# Editing an antibody Fv against a bacterial FeS-binding protein

Target, a bacterial FeS-binding protein: MKKRIYLTYPKEQVKEPLLYHVGRLFKVVTNIRQASVSDKIGLVALELDGEPDEIDKAIKYLIDKGVKVEPIELDIIE

Starting Fv, numbered sequentially along each chain: VH: EVQLVESGGGLVQPGGSLRLSCAASGFTFSDYNMNWVRQAPGKGLEWVSYIKSNGSTIYYADSVKGRFTISRDNAKNSLYLQMNSLRAEDTAVYYCARDQILLKDGEPFAVIEYWGQGTLVTVSS VL: DIVMTQSPLSLPVTPGEPASISCRSSQSLRLSDVLTLLDWYLQKPGQSPQLLIYLVSDRASGVPDRFSGSGSGTDFTLKISRVEAEDVGVYYCMQDLFGITFGQGTRLEIK

Modelled complex:
Amino acid sequence: MKKRIYLTYPKEQVKEPLLYHVGRLFKVVTNIRQASVSDKIGLVALELDGEPDEIDKAIKYLIDKGVKVEPIELDIIE
Amino acid sequence: EVQLVESGGGLVQPGGSLRLSCAASGFTFSDYNMNWVRQAPGKGLEWVSYIKSNGSTIYYADSVKGRFTISRDNAKNSLYLQMNSLRAEDTAVYYCARDQILLKDGEPFAVIEYWGQGTLVTVSS
Amino acid sequence: DIVMTQSPLSLPVTPGEPASISCRSSQSLRLSDVLTLLDWYLQKPGQSPQLLIYLVSDRASGVPDRFSGSGSGTDFTLKISRVEAEDVGVYYCMQDLFGITFGQGTRLEIK
Repeated sequence: MKKRIYLTYPKEQVKEPLLYHVGRLFKVVTNIRQASVSDKIGLVALELDGEPDEIDKAIKYLIDKGVKVEPIELDIIE
Repeated sequence: EVQLVESGGGLVQPGGSLRLSCAASGFTFSDYNMNWVRQAPGKGLEWVSYIKSNGSTIYYADSVKGRFTISRDNAKNSLYLQMNSLRAEDTAVYYCARDQILLKDGEPFAVIEYWGQGTLVTVSS
Repeated sequence: DIVMTQSPLSLPVTPGEPASISCRSSQSLRLSDVLTLLDWYLQKPGQSPQLLIYLVSDRASGVPDRFSGSGSGTDFTLKISRVEAEDVGVYYCMQDLFGITFGQGTRLEIK
């Protein structure tokens, strides 16, 4: 299953360590689709590929680390 | 009872190739991420490569990129390292090592807990 | 890469005396309030490395309480309160915040 999400996190959060650990801790493949970072926030369009419960665990992990997670719903309507 | 047994080491000339194997037993191999770590004779530890439990994500140290290929066969409980274009500085004992996922106050993290015995690769003229 | 620097590189110790090994990282190893991703390994002569301490201060299973770890985001210490003969070997610190890198190793010897 593939799920696309937007991630917004504080600039003091190191984007690379969190994404690295998502890939290491859960049975998901992480693909960065688009990234931008400002002095105050980082925004990443991320694709997670894996079993639904592993994707849910990865998303919960990111939320627990203070990352705002928003689904990309345009692909779901099909 | 976790066991990791490396094999396939030996003497090879510079520019040659060698394939290392690691046989896993005593655990569900397909649930675990795996690493190769090497140690040159009389030297320290150097991480070489990593592969996710399902084979989807792979990392290499810069020193081996383009020359080494990590792979796994979960049906055979086996981890592999294909080493091409070998150089003298690749001479080392090669260990396979298993990640362990643990929790600290509900937060997950990984640690390398189990190591094999190692297999010696010697690259010499 | 995150560089890990150990000191001393060689540590001769009299049995029964304390020992202290320093490890410094080129950047903070803190991932969260709970997780600082610094581990210690011991490689005894002729053996594979074994996990000793993880997350700065947590002892691995079967590790005696004479081993303790401490430190902050970049500066870490492994202490042995009373060195025993079986503690001989090379001690490595390792980070896994981003990538995996080891310190150079500290060889502990009985003098």

All structures and outcomes here come from computational predictions of the interface, not from measurements.

## Heavy Y50E

Problem: What happens when an acid replaces this CDR-H2 tyrosine?

Solution: Heavy Y50E leaves predicted affinity about the same, so the starting design remains the parent. Neither version docks convincingly, which leaves no dependable contacts to compare.

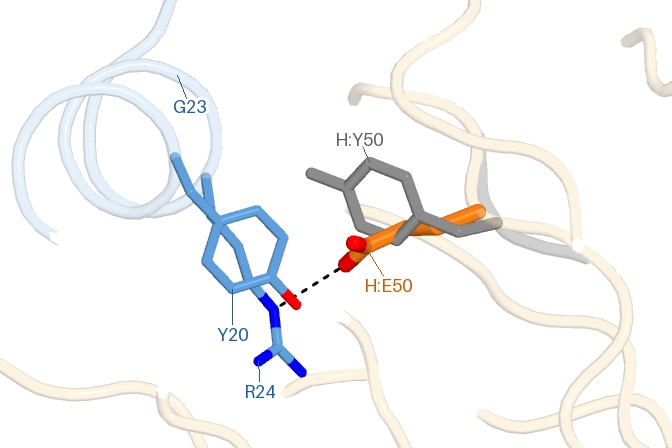
Heavy Y50E is shown with the old side chain in gray, the new in orange, and target Y20, G23 and R24 in blue. Throughout, dashed lines are the polar contacts of just the one model drawn; the text follows the consensus of the predictions, so the two can differ.

## Heavy S53I

Problem: How does isoleucine compare with a small, polar serine in CDR-H2?

Solution: Heavy S53I is expected to reduce affinity and is dropped. It trades a hydroxyl for nonpolar bulk, but both complexes are too uncertain to show why that matters.

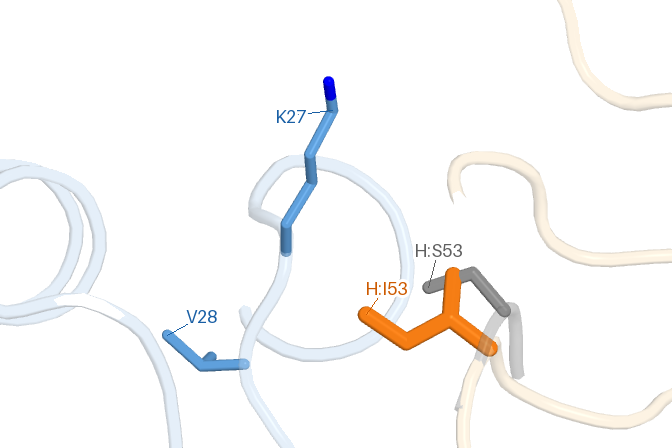
Heavy S53I appears with target K27 and V28, the old binder overlaid on the new pose.

## Light L31F

Problem: What does an aromatic ring do in place of this CDR-L1 leucine?

Solution: Light L31F is predicted to bind about as tightly as the parent and is not kept. The side chain stays hydrophobic, and the binding geometry stays unresolved.

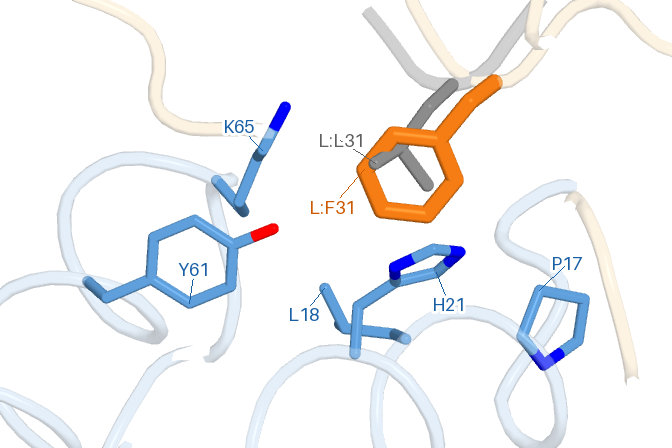
Light L31F is drawn with target P17, L18, H21, Y61 and K65.

## Heavy I101Q / light L31N

Problem: What if hydrophobic residues in CDR-H3 and CDR-L1 both become amides?

Solution: Weaker binding is predicted, and the parent stays. Losing nonpolar surface may be the cost, but no reliable structure supports this or singles out either edit.

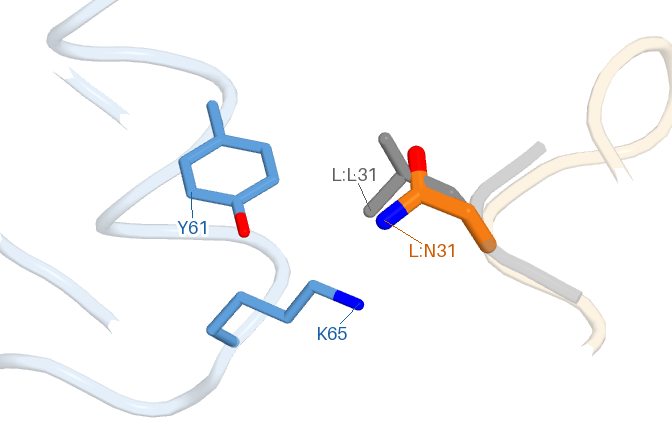
Light L31N appears with target Y61 and K65, the old binder superimposed on the new pose.

## Light G99I

Problem: How does CDR-L3 respond when its glycine gains a branched side chain?

Solution: Expected affinity hardly moves with light G99I, which is set aside. Isoleucine adds bulk and restricts the backbone, yet the Fv still finds no clear placement.

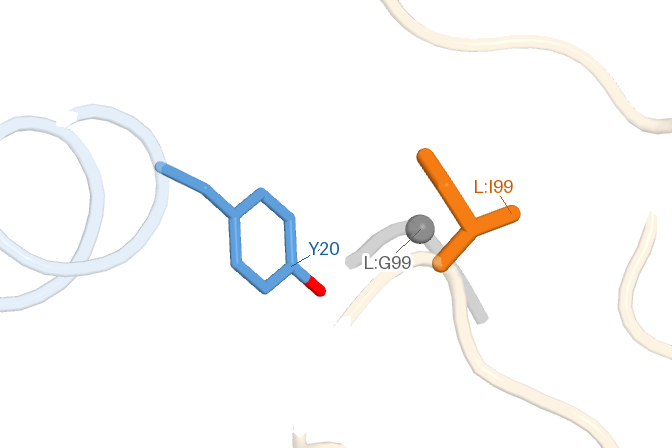
Light G99I is shown with target Y20.

## Heavy D31Y/Y50Q

Problem: What follows when CDR-H1 trades an acid for tyrosine and CDR-H2 trades tyrosine for an amide?

Solution: The pair is expected to reduce affinity and is discarded. With the docking uncertain, no particular contact can be blamed.

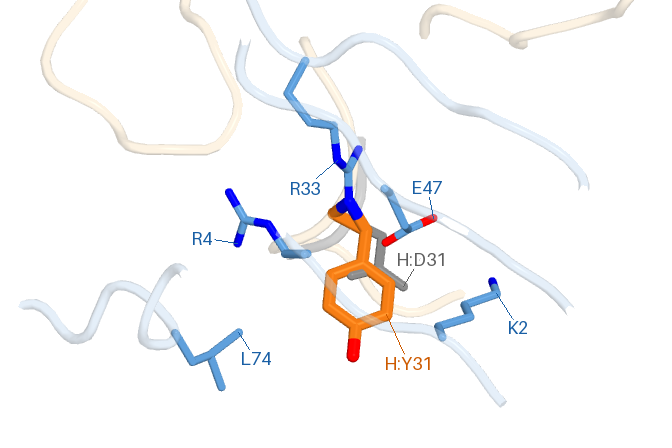
Heavy D31Y appears with target K2, R4, R33, E47 and L74, the old binder overlaid on the new pose.

## Heavy S53T

Problem: Does an extra methyl group on the CDR-H2 serine matter?

Solution: Heavy S53T makes little difference to predicted binding and is not retained. Threonine is smaller than isoleucine and keeps the hydroxyl, which may explain why it is better tolerated, though its contacts are unknown.

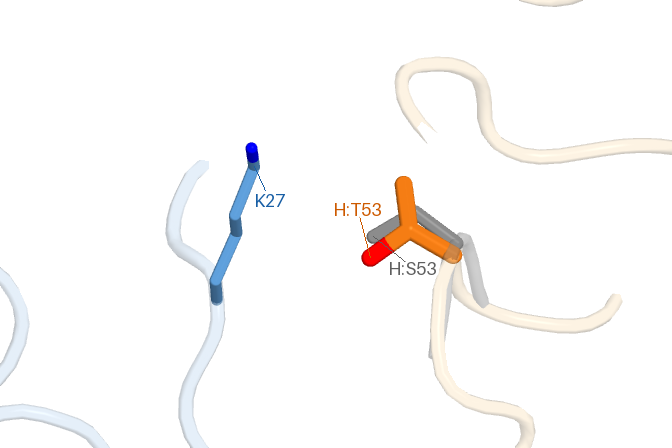
Heavy S53T is drawn with target K27.

## Heavy D31T / light I100Y

Problem: What comes of removing a CDR-H1 charge while adding a ring to CDR-L3?

Solution: Predicted affinity is roughly unchanged, and neither edit is kept. The complex remains ill defined, and the edits could be individually neutral or could offset each other.

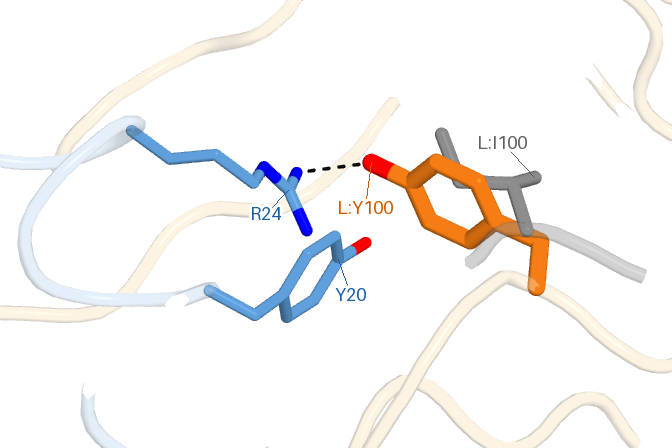
Light I100Y is shown with target Y20 and R24.

## Heavy Y50H / light I100T

Problem: How do smaller, more polar residues fare in CDR-H2 and CDR-L3?

Solution: This variant is predicted to bind more weakly, so the parent stands. Both edits shed hydrophobic surface, but there are no trustworthy contacts to explain the decline.

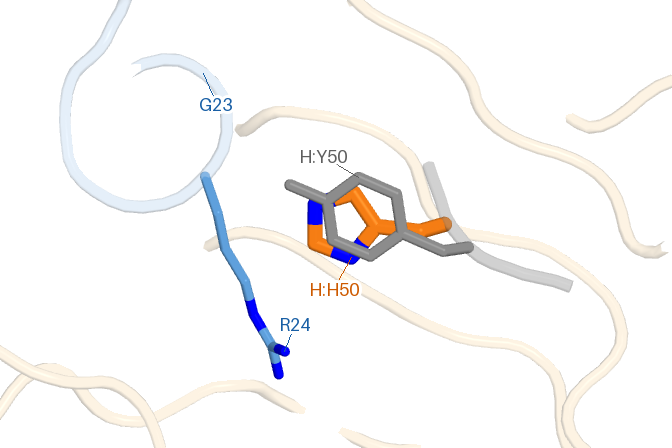
Heavy Y50H is drawn with target G23 and R24.

## Heavy D99R / light F98L

Problem: What if a CDR-H3 charge is reversed and a CDR-L3 ring becomes aliphatic?

Solution: Reduced affinity is expected, and both edits are dropped. Either the new positive charge or the missing ring could be responsible, and the uncertain models cannot separate them.

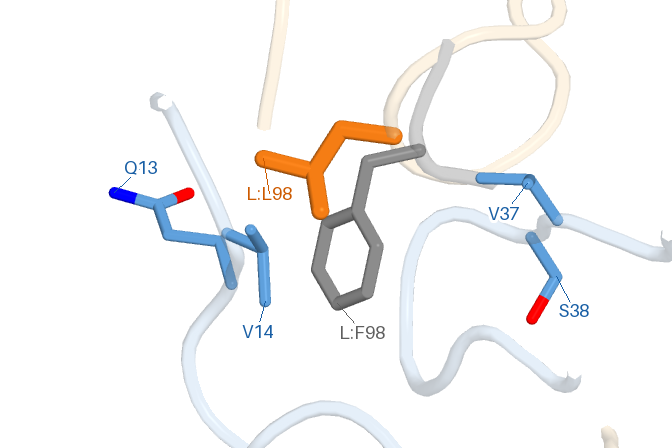
Light F98L appears with target Q13, V14, V37 and S38, the old binder superimposed on the new pose.

## Light F98Y

Problem: What does adding a hydroxyl to that CDR-L3 ring do?

Solution: Light F98Y is predicted to bind much like the parent, which remains the starting design. The hydroxyl seems tolerated but does not settle where the Fv sits.

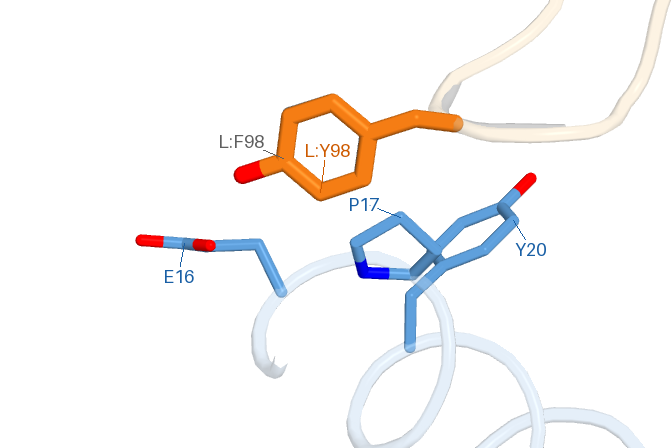
Light F98Y is shown with target E16, P17 and Y20.

## Heavy K52M / light G99L

Problem: What happens when a CDR-H2 lysine becomes methionine and the CDR-L3 glycine becomes leucine?

Solution: The pair is expected to enhance affinity, and this variant becomes the parent. The Fv now takes a credible position, with heavy M52 against target K27 and light L99 against target Y20.

Methionine can lie along a lysine's hydrocarbon stem without the repulsion a second lysine would bring, and leucine offers a tyrosine ring surface that glycine lacks. Both explanations are plausible, but neither edit is tested alone. The neutral light G99I result suggests that bulk at that position is not sufficient by itself.

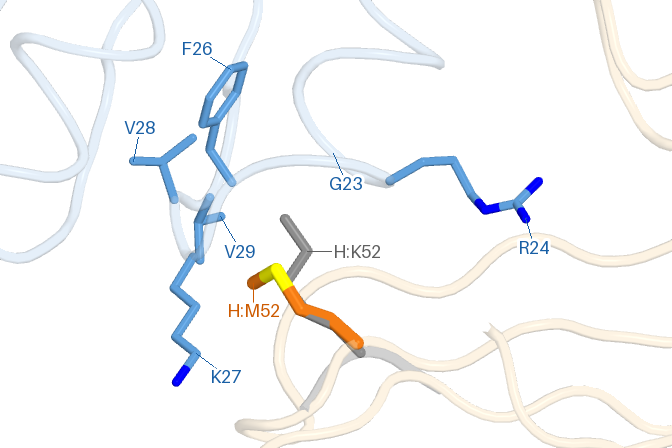
Heavy K52M is drawn with target G23, R24, F26, K27, V28 and V29.

## Heavy P108Y

Problem: How does a large aromatic residue compare with proline in CDR-H3?

Solution: Heavy P108Y is predicted to bind more weakly and is rejected. Proline rests against target L25 and Y61, whereas tyrosine keeps only the L25 contact. Light F98 also loses its packing with target P17. The compact, rigid proline may hold the loop in a shape that helps seat both chains.

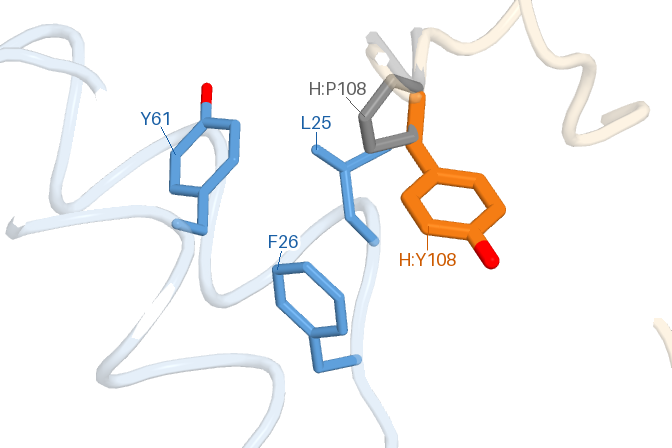
Heavy P108Y is shown with target L25, F26 and Y61.

## Heavy D31K/E107L

Problem: What if one acid, in CDR-H1, becomes lysine and another, in CDR-H3, becomes leucine?

Solution: These edits are expected to reduce affinity and are not kept. In the parent, heavy D31 and E107 form salt bridges with target K27 and K65, respectively. Heavy K31 finds no lasting partner, and heavy L107 only grazes target D64 and K65. Heavy Y50 also loses its hydrogen bond to the target G23 backbone.

New packing of heavy N54 against target K27 and a hydrogen bond from light S32 to target K65 apparently fail to compensate. The target's lysines seem to favor acidic partners, although each edit's share is unknown.

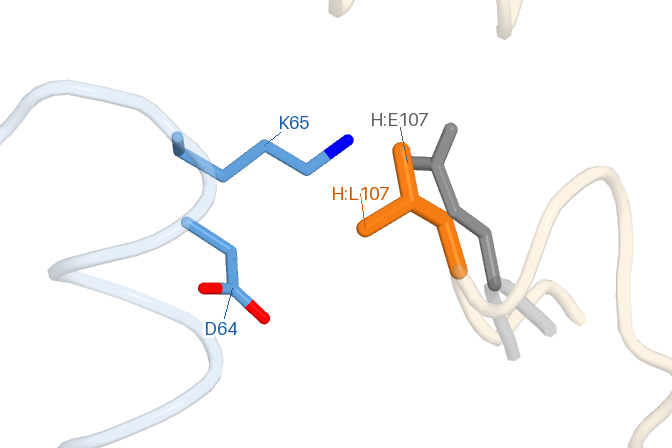
Heavy E107L is drawn with target D64 and K65.

## Heavy Y50R / light I100L

Problem: What results from arginine in CDR-H2 together with a shifted methyl branch in CDR-L3?

Solution: The prediction is weaker binding, so the parent is unchanged. Heavy Y50 lies against target R24 and hydrogen bonds to the target G23 backbone. Arginine keeps the packing and bonds to target Y20 instead, but puts a positive charge beside target R24.

Light I100 brushes target Y20 and R24, while leucine brushes only Y20. Heavy A110 gains contact with target R24, and heavy M52 loses target K27. Charge repulsion is a plausible cause, though the light edit may contribute.

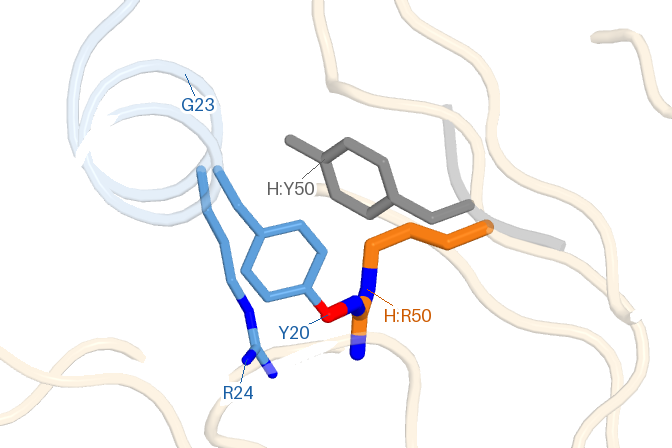
Heavy Y50R is shown with target Y20, G23 and R24.

## Heavy N33Y

Problem: What is the effect of exchanging this CDR-H1 asparagine for tyrosine?

Solution: Heavy N33Y is expected to reduce affinity and is discarded. Asparagine hydrogen bonds to the backbone of target R24, while the tyrosine variant no longer docks in a dependable way. A short amide probably fits near the target's main chain where a ring cannot.

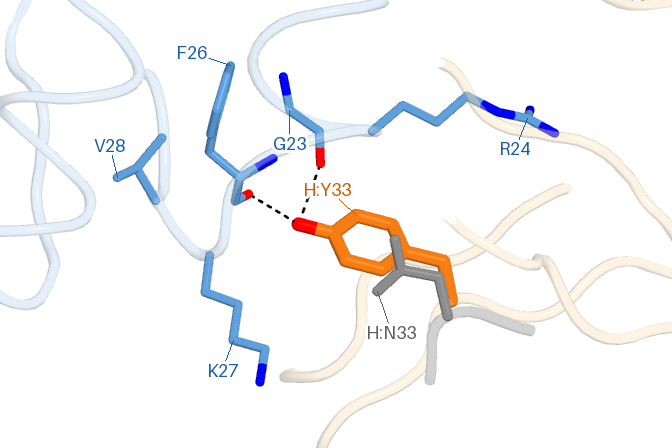
Heavy N33Y is drawn with target G23, R24, F26, K27 and V28.

## Light L97Y

Problem: What is the effect of exchanging this CDR-L3 leucine for tyrosine?

Solution: Light L97Y is predicted to bind far more tightly and joins the parent. Both residues pack against target P17 and hydrogen bond through their own backbone to target H21, so the local contacts do not explain the gain.

The differences lie elsewhere. Heavy N54 now meets target K27, and heavy Y59 gains packing with target G23 and a hydrogen bond to the target Y20 backbone, while light L37 loses target H21. The ring may shift the Fv so that CDR-H2 sits more snugly.

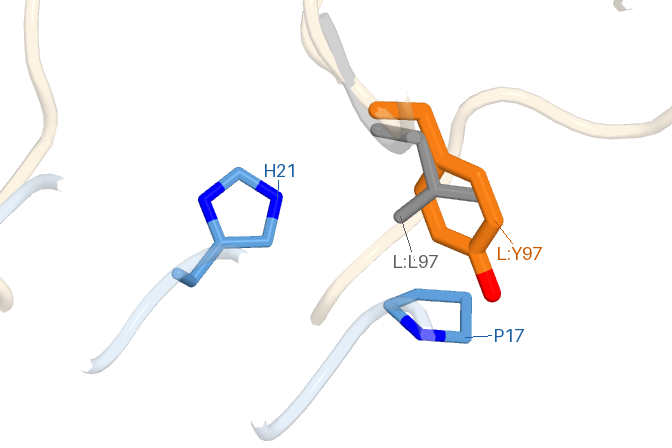
Light L97Y is shown with target P17 and H21.

## Heavy M52R/A110S

Problem: How do arginine in CDR-H2 and serine in CDR-H3 compare with the nonpolar residues they replace?

Solution: A large reduction in affinity is expected, and neither edit is kept. In this parent, heavy M52 lies against target F26 and K27. Arginine packs against target R24 and F26 instead and hydrogen bonds to the F26 backbone. Heavy A110 only skims target R24 and L25, while serine hydrogen bonds to R24.

Alongside these new bonds, heavy Y50 loses its bond to the target G23 backbone, and heavy Y59 loses its packing on that glycine. A positive charge near target R24 and K27 may unsettle CDR-H2, although the serine's role cannot be separated.

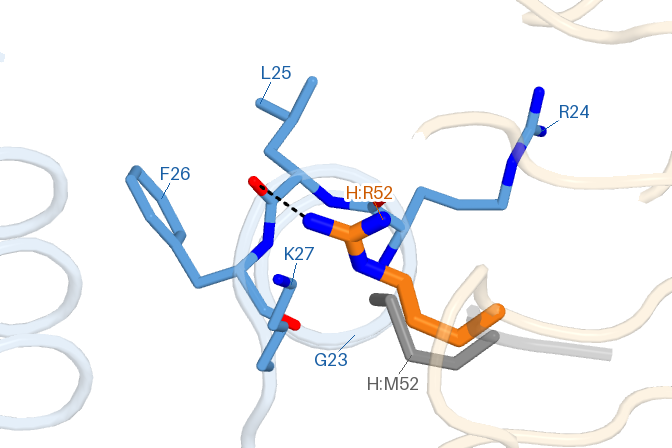
Heavy M52R is drawn with target G23, R24, L25, F26 and K27.

## Heavy K52M / light L97Y/G99L

The best design carries these three edits and is predicted to bind far more tightly than the start, with moderate confidence in its modelled interface.

Final Fv: VH: EVQLVESGGGLVQPGGSLRLSCAASGFTFSDYNMNWVRQAPGKGLEWVSYIMSNGSTIYYADSVKGRFTISRDNAKNSLYLQMNSLRAEDTAVYYCARDQILLKDGEPFAVIEYWGQGTLVTVSS VL: DIVMTQSPLSLPVTPGEPASISCRSSQSLRLSDVLTLLDWYLQKPGQSPQLLIYLVSDRASGVPDRFSGSGSGTDFTLKISRVEAEDVGVYYCMQDYFLITFGQGTRLEIK

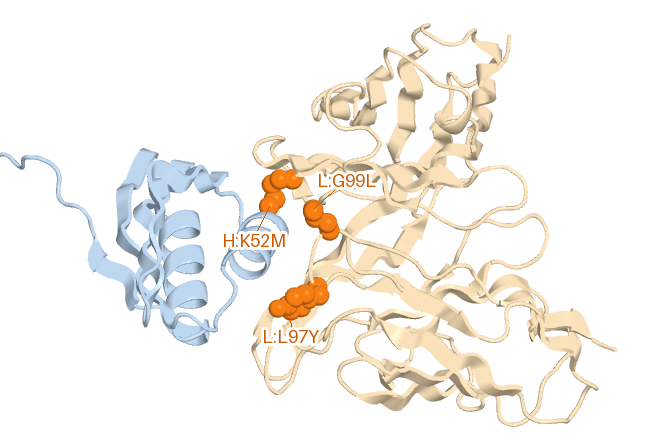
The whole final complex shows the target in pale blue, the binder in pale orange, and the side chains of heavy K52M and light L97Y/G99L as orange spheres.

The predictions favor hydrophobic and aromatic light chain residues along the target helix: light Y97 and F98 on target P17, light F98 and L99 on target Y20, and light L31 on target H21. Heavy I101 and P108 extend this nonpolar cover to target L25, with the proline also reaching target Y61.

They also favor acids facing the target's basic residues. Heavy D99 and light D96 form salt bridges with target R24, and heavy E107 pairs with target K65. Uncharged heavy M52 and N54 pack against target K27. Neutral polar side chains suit the exposed target backbone, where heavy N33 bonds to target R24, heavy Y50 to target G23 and R24, heavy T57 to target V28, and heavy Y59 to target Y20.

The predictions disfavor tyrosine at heavy 33 or 108 and isoleucine at heavy 53. With less certainty, because the edits come in pairs, they argue against positive charge at heavy 50, 52 or 99 and against removing the acids at heavy 31 and 107 together.